# Interface variants of an antibody Fv against the growth inhibitor PemK

Target, PemK from Pseudomonadota: MEMIQRGDLVTVSLQGDYGKPRPALIVQSDLLTELDSVALCPVTSDLRNAIFRVTVEPTAANGLRTLSQVMVDKISTLPRNKISEPFGRLNDERMKAIERALLLIIGII

Starting Fv: VH: EVQLVQSGAEVKKPGSSVKVSCKASGGSFRNSDFSWVRQAPGQGLEWMGVIVPIPGTTNYAQKFQGRVTITADESTSTAYMELSSLRSEDTAVYYCARLIVKDDWSYSFDYWGQGTLVTVSS VL: NFMLTQPHSVSESPGKTVTISCTRSSGKIFFYSVQWYQQRPGSAPTTVIYDYDERPSGVPDRFSGSIDSSSNSASLTISGLKTEDEADYYCQSYGSNRYVYVFGGGTKLTVL

The two are predicted to dock like this:
């Protein structure tokens, strides 16, 4: 049984990523536990200066190994069976930065 | 070009400790994981543990928990493995191996040291 | 945690193709990259494949890697077999805690 929660970092397979696993951040509300698919944002180490990118430094808690960015503009959904168990978790301060970037991307603020 | 050079062979008595060094050249020390892997005579490769020098995270195979200590010194680009309470079953060649992490999902090549024979005998 | 299972030995004639399997006991192999190492007698291992199918510089293209999700396995394929390919071959992968490393038991390749 997997306990995927908002703020977890997981490994996913996206078709556009040549079929190889990539890190992603779970942004799905914990209140939506019955959905078959999960909302997530890919994570990359190809750093760019953009408001829709949230920079995350590697820590023991988040399990990242290099300076990374969450690509909030690439939010998508995947079925639960395409998502690994978590390897780490973002802290609350970084999750607040993610939330603000999402609101900007979808035009709410 | 990454190179890993290990300290020389050692002969130890049961109950003692051994500390093997692994000096790295080439590549960024900060972006590398260092694993220690041993191979007893006629046997396969057995992973012992890893250190990620930044932030200094270590993880050990359960079999060695409590007996192994892996450390790194960035100023000398050297990783170390210390195994305590040696037994005759610990006679093996001990290898260090390096991964240079390019991305969170893509590691550059594994590089192996030449190996260090540790013989435990009375 | 998990195990990686390899055949104990394989053999094939020079010029032919051999495939060595590596089956993961738990967790989807697709989520955890697989490396392959070659070890000749008396020598340290060297990497021949990383990240499922990538070849390090200097490794001939007759070495290739693949995975099969349905059998939860990875494979090392060596075509155009040469006598110099006679060695032990190990697969390696990671656990869900990506700081846990596991080797397969090794496969002795004999080139007859």
């Amino acid at each position: 049984m997997e306990m995927i929660q908002r703020g977890d970092l997981v490994t996913v397979s996206l078709q556009g990523d040549y079929g190889k696993p990539r890190p992603a951040l779970i942004v799905q509300s914990d209140l939506l536990t019955e959905l078959d698919s999960v909302a997530l944002c890919p994570v990359t180490s190809d750093l760019r200066n953009a408001i829709f990118r949230v920079t995350v430094e590697p820590t023991a808690a988040n399990g990242l190994r290099t300076l990374s960015q969450v690509m909030v503009d690439k939010i998508s959904t995947l079925p639960r069976n395409k998502i690994s168990e978590p390897f780490g978790r973002l802290n609350d301060e970084r999750m607040k930065a993610i939330e603000r970037a999402l609101l900007l991307i979808i035009g709410i603020i | 070009e990454v190179q890993l050079v290990q300290s020389g062979a050692e002969v130890k008595k049961p109950g003692s400790s051994v500390k093997v060094s692994c000096k790295a050249s080439g590549g960024s020390f900060r972006n590398s994981d260092f694993s220690w892997v041993r191979q007893a005579p006629g046997q396969g490769l057995e992973w012992m543990g890893v250190i990620v020098p930044i932030p200094g995270t270590t993880n050990y195979a359960q079999k060695f928990q409590g007996r192994v200590t892996i450390t790194a010194d960035e100023s000398t680009s050297t990783a170390y493995m210390e195994l305590s309470s040696l037994r005759s079953e610990d006679t093996a060649v001990y290898y260090c191996a390096r991964l240079i992490v390019k991305d969170d999902w893509s590691y550059s090549f594994d590089y192996w040291g030449q190996g260090t024979l540790v013989t435990v005998s009375s | 945690n998990f195990m990686l299972t390899q055949p104990h030995s394989v053999s094939e004639s020079p010029g032919k193709t051999v495939t060595i399997s590596c089956t993961r006991s738990s967790g989807k192999i697709f989520f955890y990259s697989v490396q392959w190492y070659q070890q000749r007698p008396g020598s340290a291992p060297t990497t021949v494949i990383y990240d499922y199918d990538e070849r390090p510089s200097g490794v001939p293209d007759r070495f290739s890697g693949s995975i099969d999700s349905s059998s939860n396995s990875a494979s090392l394929t060596i075509s155009g077999l040469k006598t110099e390919d006679e060695a032990d071959y190990y697969c390696q992968s990671y656990g869900s805690n990506r700081y846990v490393y596991v080797f397969g038991g090794g496969t002795k390749l004999t080139v007859l």

Binder residues are labelled HC (heavy chain) or LC (light chain) and numbered sequentially along each chain; unlabelled residues belong to the target. All structures and binding outcomes were predicted computationally rather than measured.

The site comprised loops and short stretches of strand. Target Arg65 was surrounded by residues from both chains, Lys20 formed salt bridges with LC Asp53 and LC Glu54, and a patch around Val12 and Ile83 met CDR-L1. Each mutant was built on and compared with the reference, the best design up to that point, initially the starting Fv.

## 1. HC Asp104 and LC Phe31

HC Asp104 to Tyr was combined with LC Phe31 to Asn. The aspartate had touched Leu64 and hydrogen-bonded to Ser68 and the Arg65 backbone; the phenylalanine had covered Thr11, Val12 and Lys82 through Ser84. This variant lost predicted affinity. It could not be placed reliably on the target, and either edit could have been responsible.

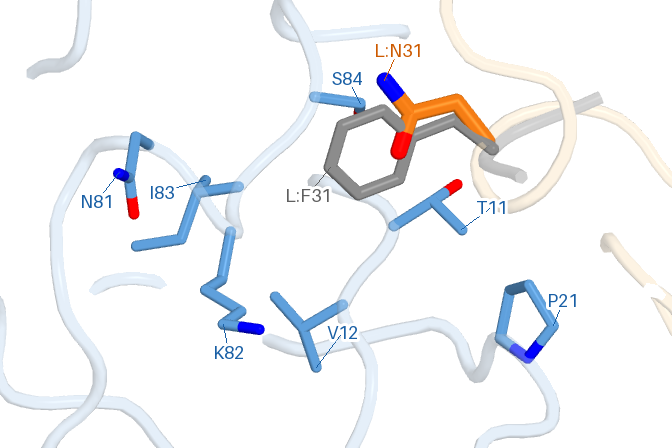
LC Phe31 to Asn near Val12 and Ile83, with the old side chain gray, the new one orange and target residues blue. Dashes in these pictures mark polar contacts in a single prediction; the text goes by what most predictions agree on, which may be fewer bonds.

## 2. LC Arg98

LC Arg98 to Ile replaced a residue that lay against Phe87 and hydrogen-bonded to the Gly63 backbone and, through its own backbone, to Arg65. With this edit applied, binding was expected to weaken. No dependable pose emerged, but a short, branched hydrocarbon presumably lacked arginine's reach and polar tip.

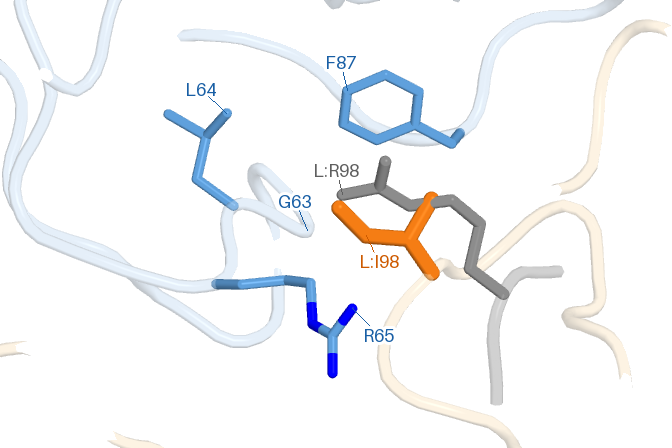
LC Arg98 to Ile beside Gly63, Arg65 and Phe87.

## 3. LC Phe30 and LC Phe31

LC Phe30 to Glu and LC Phe31 to Tyr altered rings resting on Ser13 and the Ile83 patch, respectively. The pair was predicted to weaken the complex. The binding geometry was uncertain, although both edits added polarity where nonpolar packing may have been preferred.

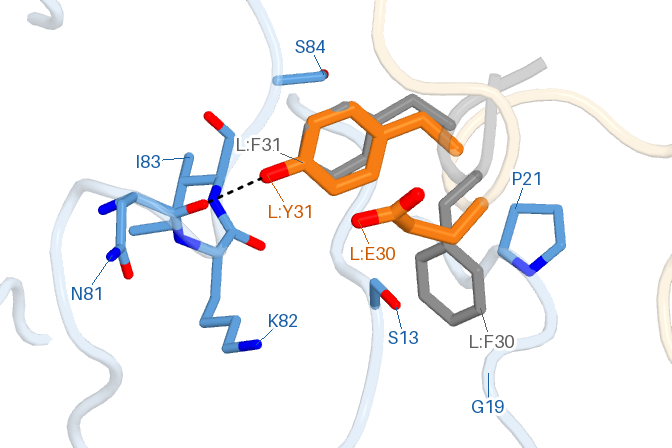
LC Phe30 to Glu and LC Phe31 to Tyr near Ser13 and Ile83.

## 4. LC Tyr32 and LC Tyr52

LC Tyr32 to Gln accompanied LC Tyr52 to Asp. The first tyrosine had grazed Ser84, and the second had leaned on Pro21. With these edits, the modelled association seemed to deteriorate. Lost aromatic packing on proline was a possible cause, but the pose was unresolved and neither edit was tested alone.

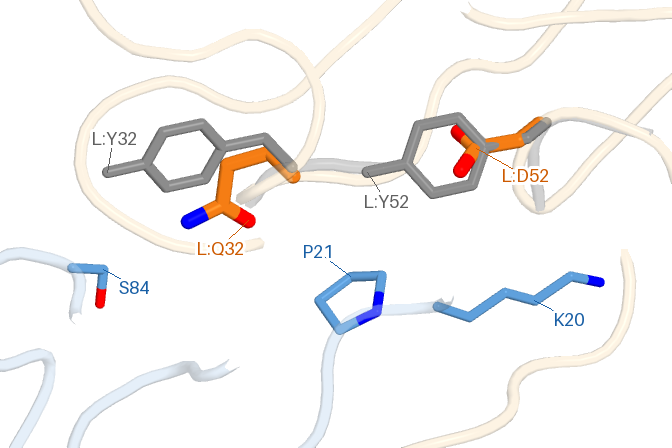
LC Tyr32 to Gln and LC Tyr52 to Asp, overlaid on the reference pose near Lys20, Pro21 and Ser84.

## 5. LC Ser33

LC Ser33 to Phe enlarged a CDR-L1 residue with no consistent target contact. Once introduced, it improved predicted binding, and the mutant became the reference. The ring lay against Lys20 and Pro21, probably burying surface that serine could not reach. Elsewhere, HC Pro55 met Ala60 and LC Ser69 hydrogen-bonded to Asp17, while HC Asp104 released Leu64 and the Arg65 backbone.

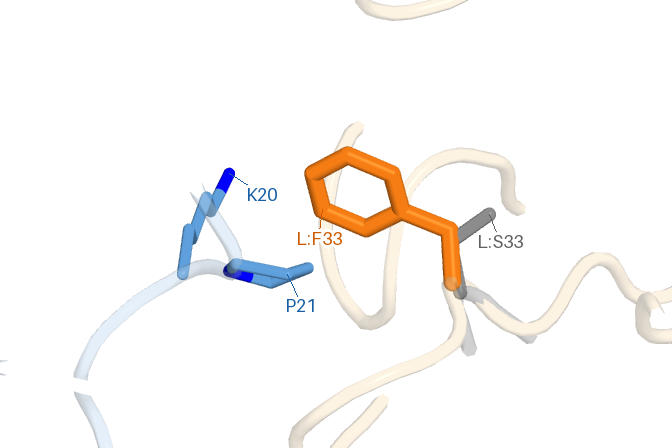
LC Ser33 to Phe beside Lys20 and Pro21.

## 6. HC Pro55

HC Pro55 to Thr changed the CDR-H2 residue touching Ala60. The variant gained predicted affinity and was carried forward. Threonine contacted Pro58 and Thr59, and HC Asp104 acquired hydrogen bonds to Thr44 and the Ser45 backbone. Removing proline's backbone constraint may have let the two loops fit more closely.

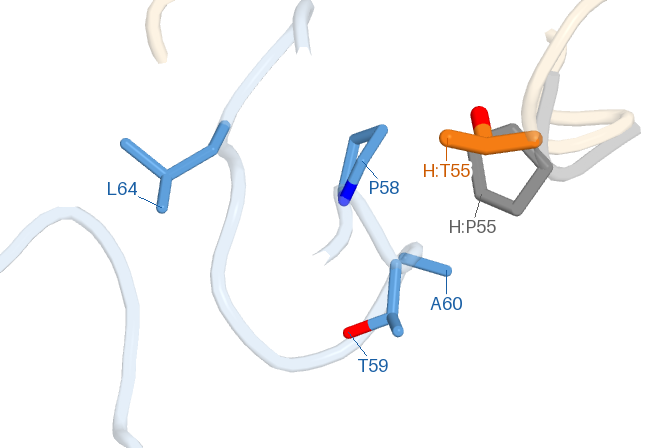
HC Pro55 to Thr near Pro58, Thr59 and Ala60.

## 7. LC Phe31

LC Phe31 to Tyr, now alone, added a hydroxyl to the ring covering Thr11 and Lys82 through Ser84. With this edit applied, binding was expected to weaken greatly. Tyrosine kept those contacts and hydrogen-bonded to the Ile83 backbone, while HC Asp104 lost its bond to Thr44. These changes hardly explained so large a loss; desolvating the hydroxyl may have cost more than its bond returned.

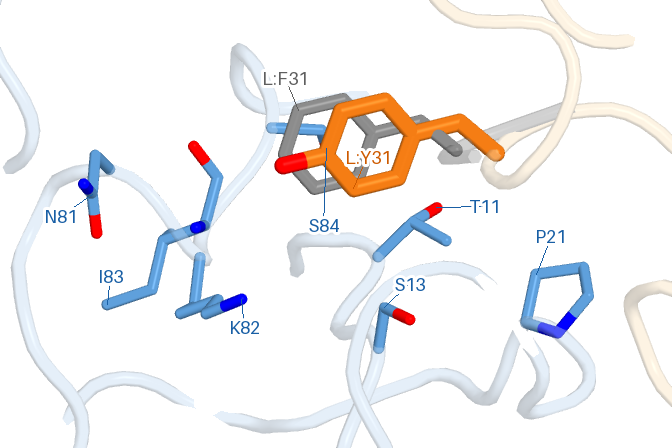
LC Phe31 to Tyr among Thr11, Lys82, Ile83 and Ser84.

## 8. HC Trp105

HC Trp105 to Tyr shrank a CDR-H3 aromatic that hydrogen-bonded to Thr11 and touched Pro23, Leu64 and Phe87. The edit was predicted to leave the complex about as stable, and the reference stood. Tyrosine retained Pro23 and Leu64 and bonded to Ser68, perhaps offsetting the lost contacts.

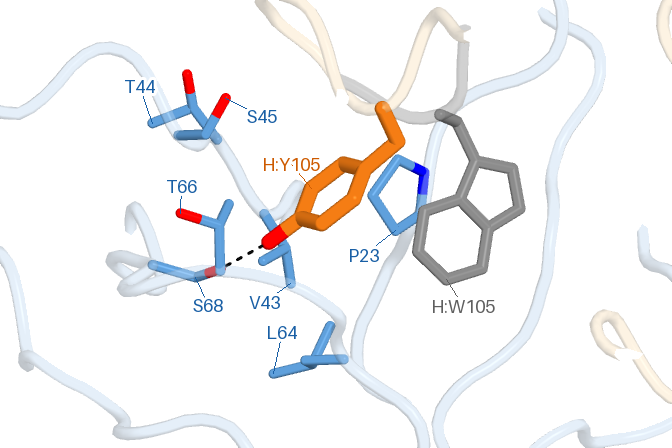
HC Trp105 to Tyr near Pro23, Leu64 and Ser68.

## 9. HC Asp33

HC Asp33 to Glu lengthened a CDR-H1 side chain that packed against Arg65 and formed a salt bridge with it. The modelled association seemed to hold, and the edit was not adopted. The salt bridge persisted, suggesting that either acid could serve. HC Val101, HC Asp104 and HC Ser106 gained contacts with Arg65, while HC Asp104 left Thr44 and Ser45.

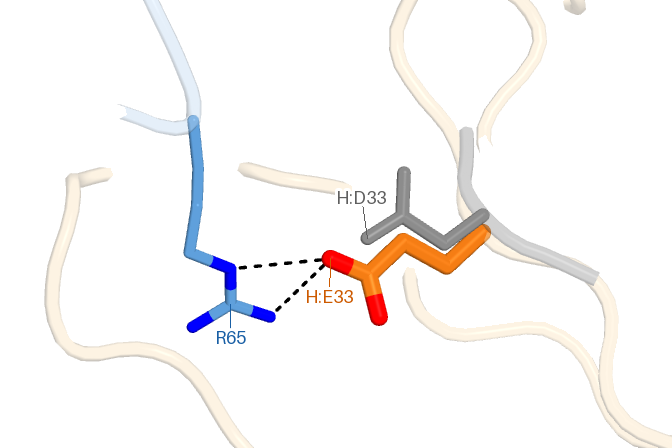
HC Asp33 to Glu beside Arg65.

## 10. HC Asp33 and HC Trp105

HC Asp33 to Glu and HC Trp105 to Tyr were combined, altering both the acid paired with Arg65 and the ring on Pro23, Leu64 and Phe87. Introduced together, they improved predicted binding and gave a new reference. Glutamate kept the salt bridge, tyrosine rested on Arg22, and HC Val101 and HC Asp104 engaged Arg65, the latter leaving Thr44 and Ser45. Since neither edit had helped alone, they may have repositioned CDR-H3 cooperatively.

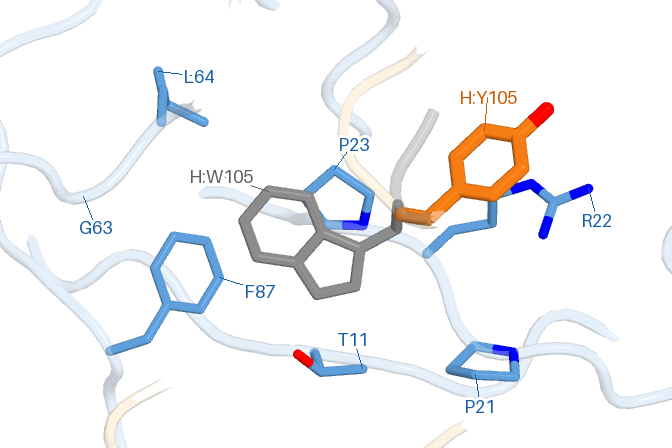
HC Trp105 to Tyr near Arg22 and Pro23.

## 11. HC Asp104

HC Asp104 to Val replaced a residue that touched Pro23, Leu64 and Arg65 and hydrogen-bonded to the Arg65 backbone. The variant lost computed affinity. Valine retained Pro23 and bonded through its backbone to Ser45; HC Tyr105 gained a bond to Arg22, but LC Arg98 lost its bond to Gly63. The position probably needed a side chain able to accept hydrogen bonds.

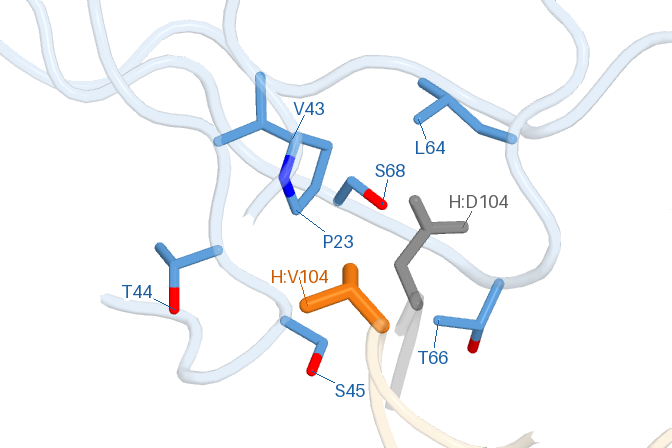
HC Asp104 to Val near Pro23, Ser45 and Leu64.

## 12. HC Tyr107 and LC Phe33

HC Tyr107 to Glu and LC Phe33 to Glu put acids in place of one ring lying on Arg65 and another on Lys20 and Pro21. With both applied, binding was expected to weaken sharply. No trustworthy pose was obtained. Complementary charge apparently could not replace aromatic packing at one or both positions.

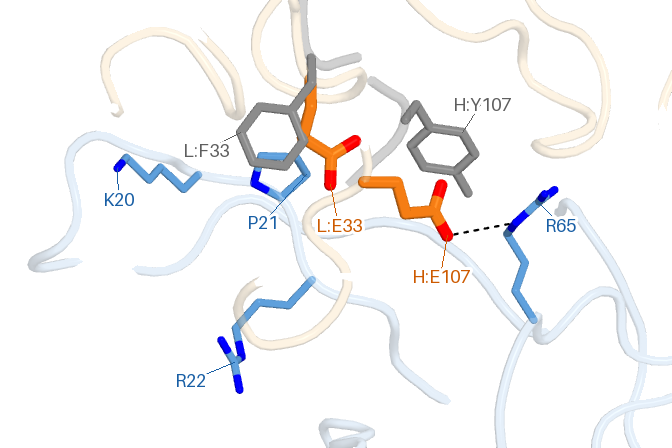
HC Tyr107 to Glu and LC Phe33 to Glu with Lys20, Pro21 and Arg65.

## 13. HC Thr57 and LC Tyr99

HC Thr57 to Val and LC Tyr99 to Phe removed hydroxyls from residues that brushed Ala60 and rested on Arg65, respectively. The pair was predicted to strengthen the complex, and both edits entered the reference. Valine settled against Ala60, phenylalanine contacted Gly63 as well as Arg65, and HC Ile54 reached Pro58. Better nonpolar packing was the likely reason, although the contributions could not be separated.

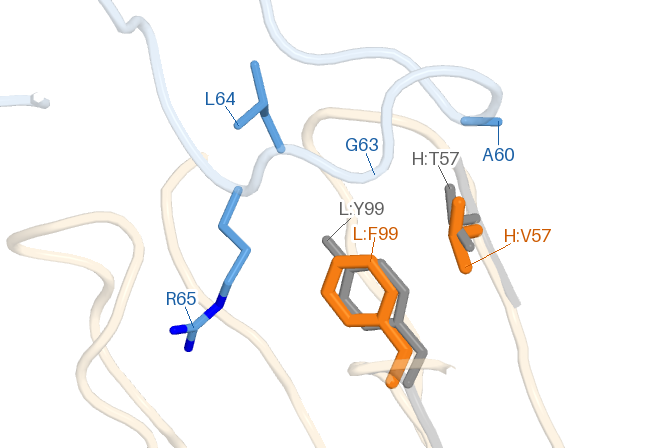
HC Thr57 to Val and LC Tyr99 to Phe near Ala60, Gly63 and Arg65.

## 14. LC Phe31 and LC Arg98

LC Phe31 to Leu was paired with LC Arg98 to Tyr. The phenylalanine had spanned Thr11 through Ser13 and Lys82 through Ser84; the arginine had bonded to the Gly63 backbone and touched Arg65 and Phe87. The modelled association seemed to deteriorate severely. Leucine kept only Thr11, Val12 and Ser84, tyrosine kept only Phe87, and HC Asp104 traded its Arg65 hydrogen bond for interactions with Arg22, Thr44 and Ser45. Losses at either edited position could have contributed.

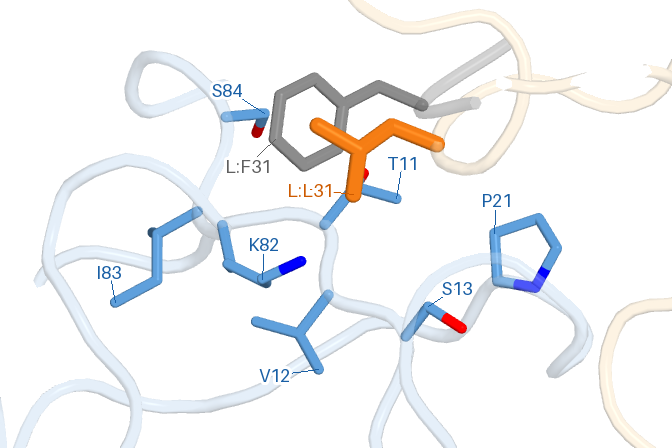
LC Phe31 to Leu among Thr11, Val12, Ile83 and Ser84.

## 15. LC Tyr94

LC Tyr94 to His changed a CDR-L3 residue in marginal contact with Pro21. Once introduced, it had little effect on predicted binding and was not retained. Histidine made no persistent contact, consistent with a peripheral position, and some LC framework contact with Asp17 was lost without evident cost.

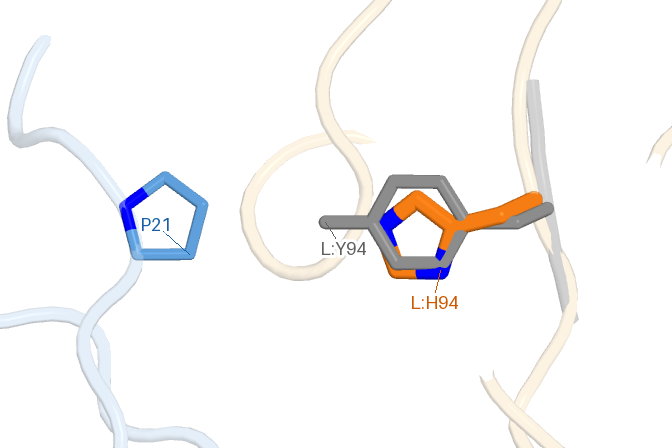
LC Tyr94 to His near Pro21.

## 16. LC Arg98

LC Arg98 to Lys conserved the charge of the residue contacting Gly63, Arg65 and Phe87. The variant lost predicted affinity. Lysine kept only Phe87, and light-chain packing against Ser13 and Asp17 also diminished. Charge alone appeared insufficient, pointing to a role for arginine's flat, hydrogen-bonding guanidinium group.

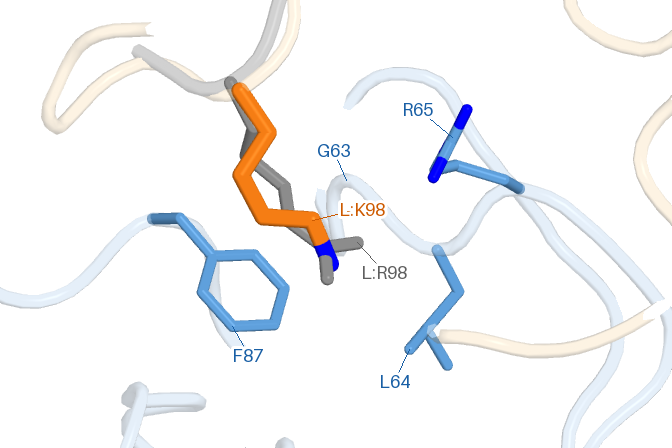
LC Arg98 to Lys beside Gly63, Arg65 and Phe87.

## The resulting design and the target's preferences

Mutant 13 was the best overall, with predicted binding far better than that of the starting Fv. It carried HC Asp33 to Glu, HC Pro55 to Thr, HC Thr57 to Val, HC Trp105 to Tyr, LC Ser33 to Phe and LC Tyr99 to Phe.

Final Fv: VH: EVQLVQSGAEVKKPGSSVKVSCKASGGSFRNSEFSWVRQAPGQGLEWMGVIVPITGVTNYAQKFQGRVTITADESTSTAYMELSSLRSEDTAVYYCARLIVKDDYSYSFDYWGQGTLVTVSS VL: NFMLTQPHSVSESPGKTVTISCTRSSGKIFFYFVQWYQQRPGSAPTTVIYDYDERPSGVPDRFSGSIDSSSNSASLTISGLKTEDEADYYCQSYGSNRFVYVFGGGTKLTVL

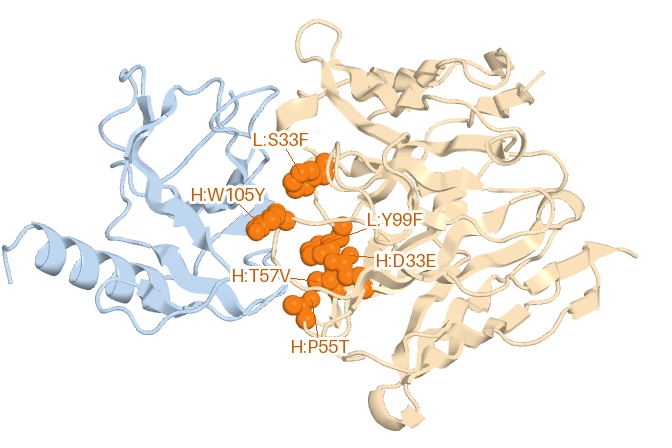
The final complex, with the target pale blue, the binder pale orange and side chains differing from the start shown as orange spheres.

The predictions favored enclosing Arg65 with mixed chemistry: an acid at HC position 33, a hydrogen-bonding aspartate at HC 104, rings at HC 107 and LC 99, and arginine at LC 98, which also reached Gly63 and Phe87. Glutamate at HC 33 and tyrosine at HC 105 helped only together. Phenylalanine was preferred at LC 31 for the Ile83 patch and at LC 33 for Lys20 and Pro21. Along Pro58 through Ala60, the predictions favored threonine over proline at HC 55, and valine at HC 57, although the latter was tested only alongside LC Phe99.

The predictions argued against adding a hydroxyl at LC 31, placing valine at HC 104 or replacing LC Arg98, even with lysine. Paired edits also cautioned against exchanging interface rings for acids, despite the basic residues at this site.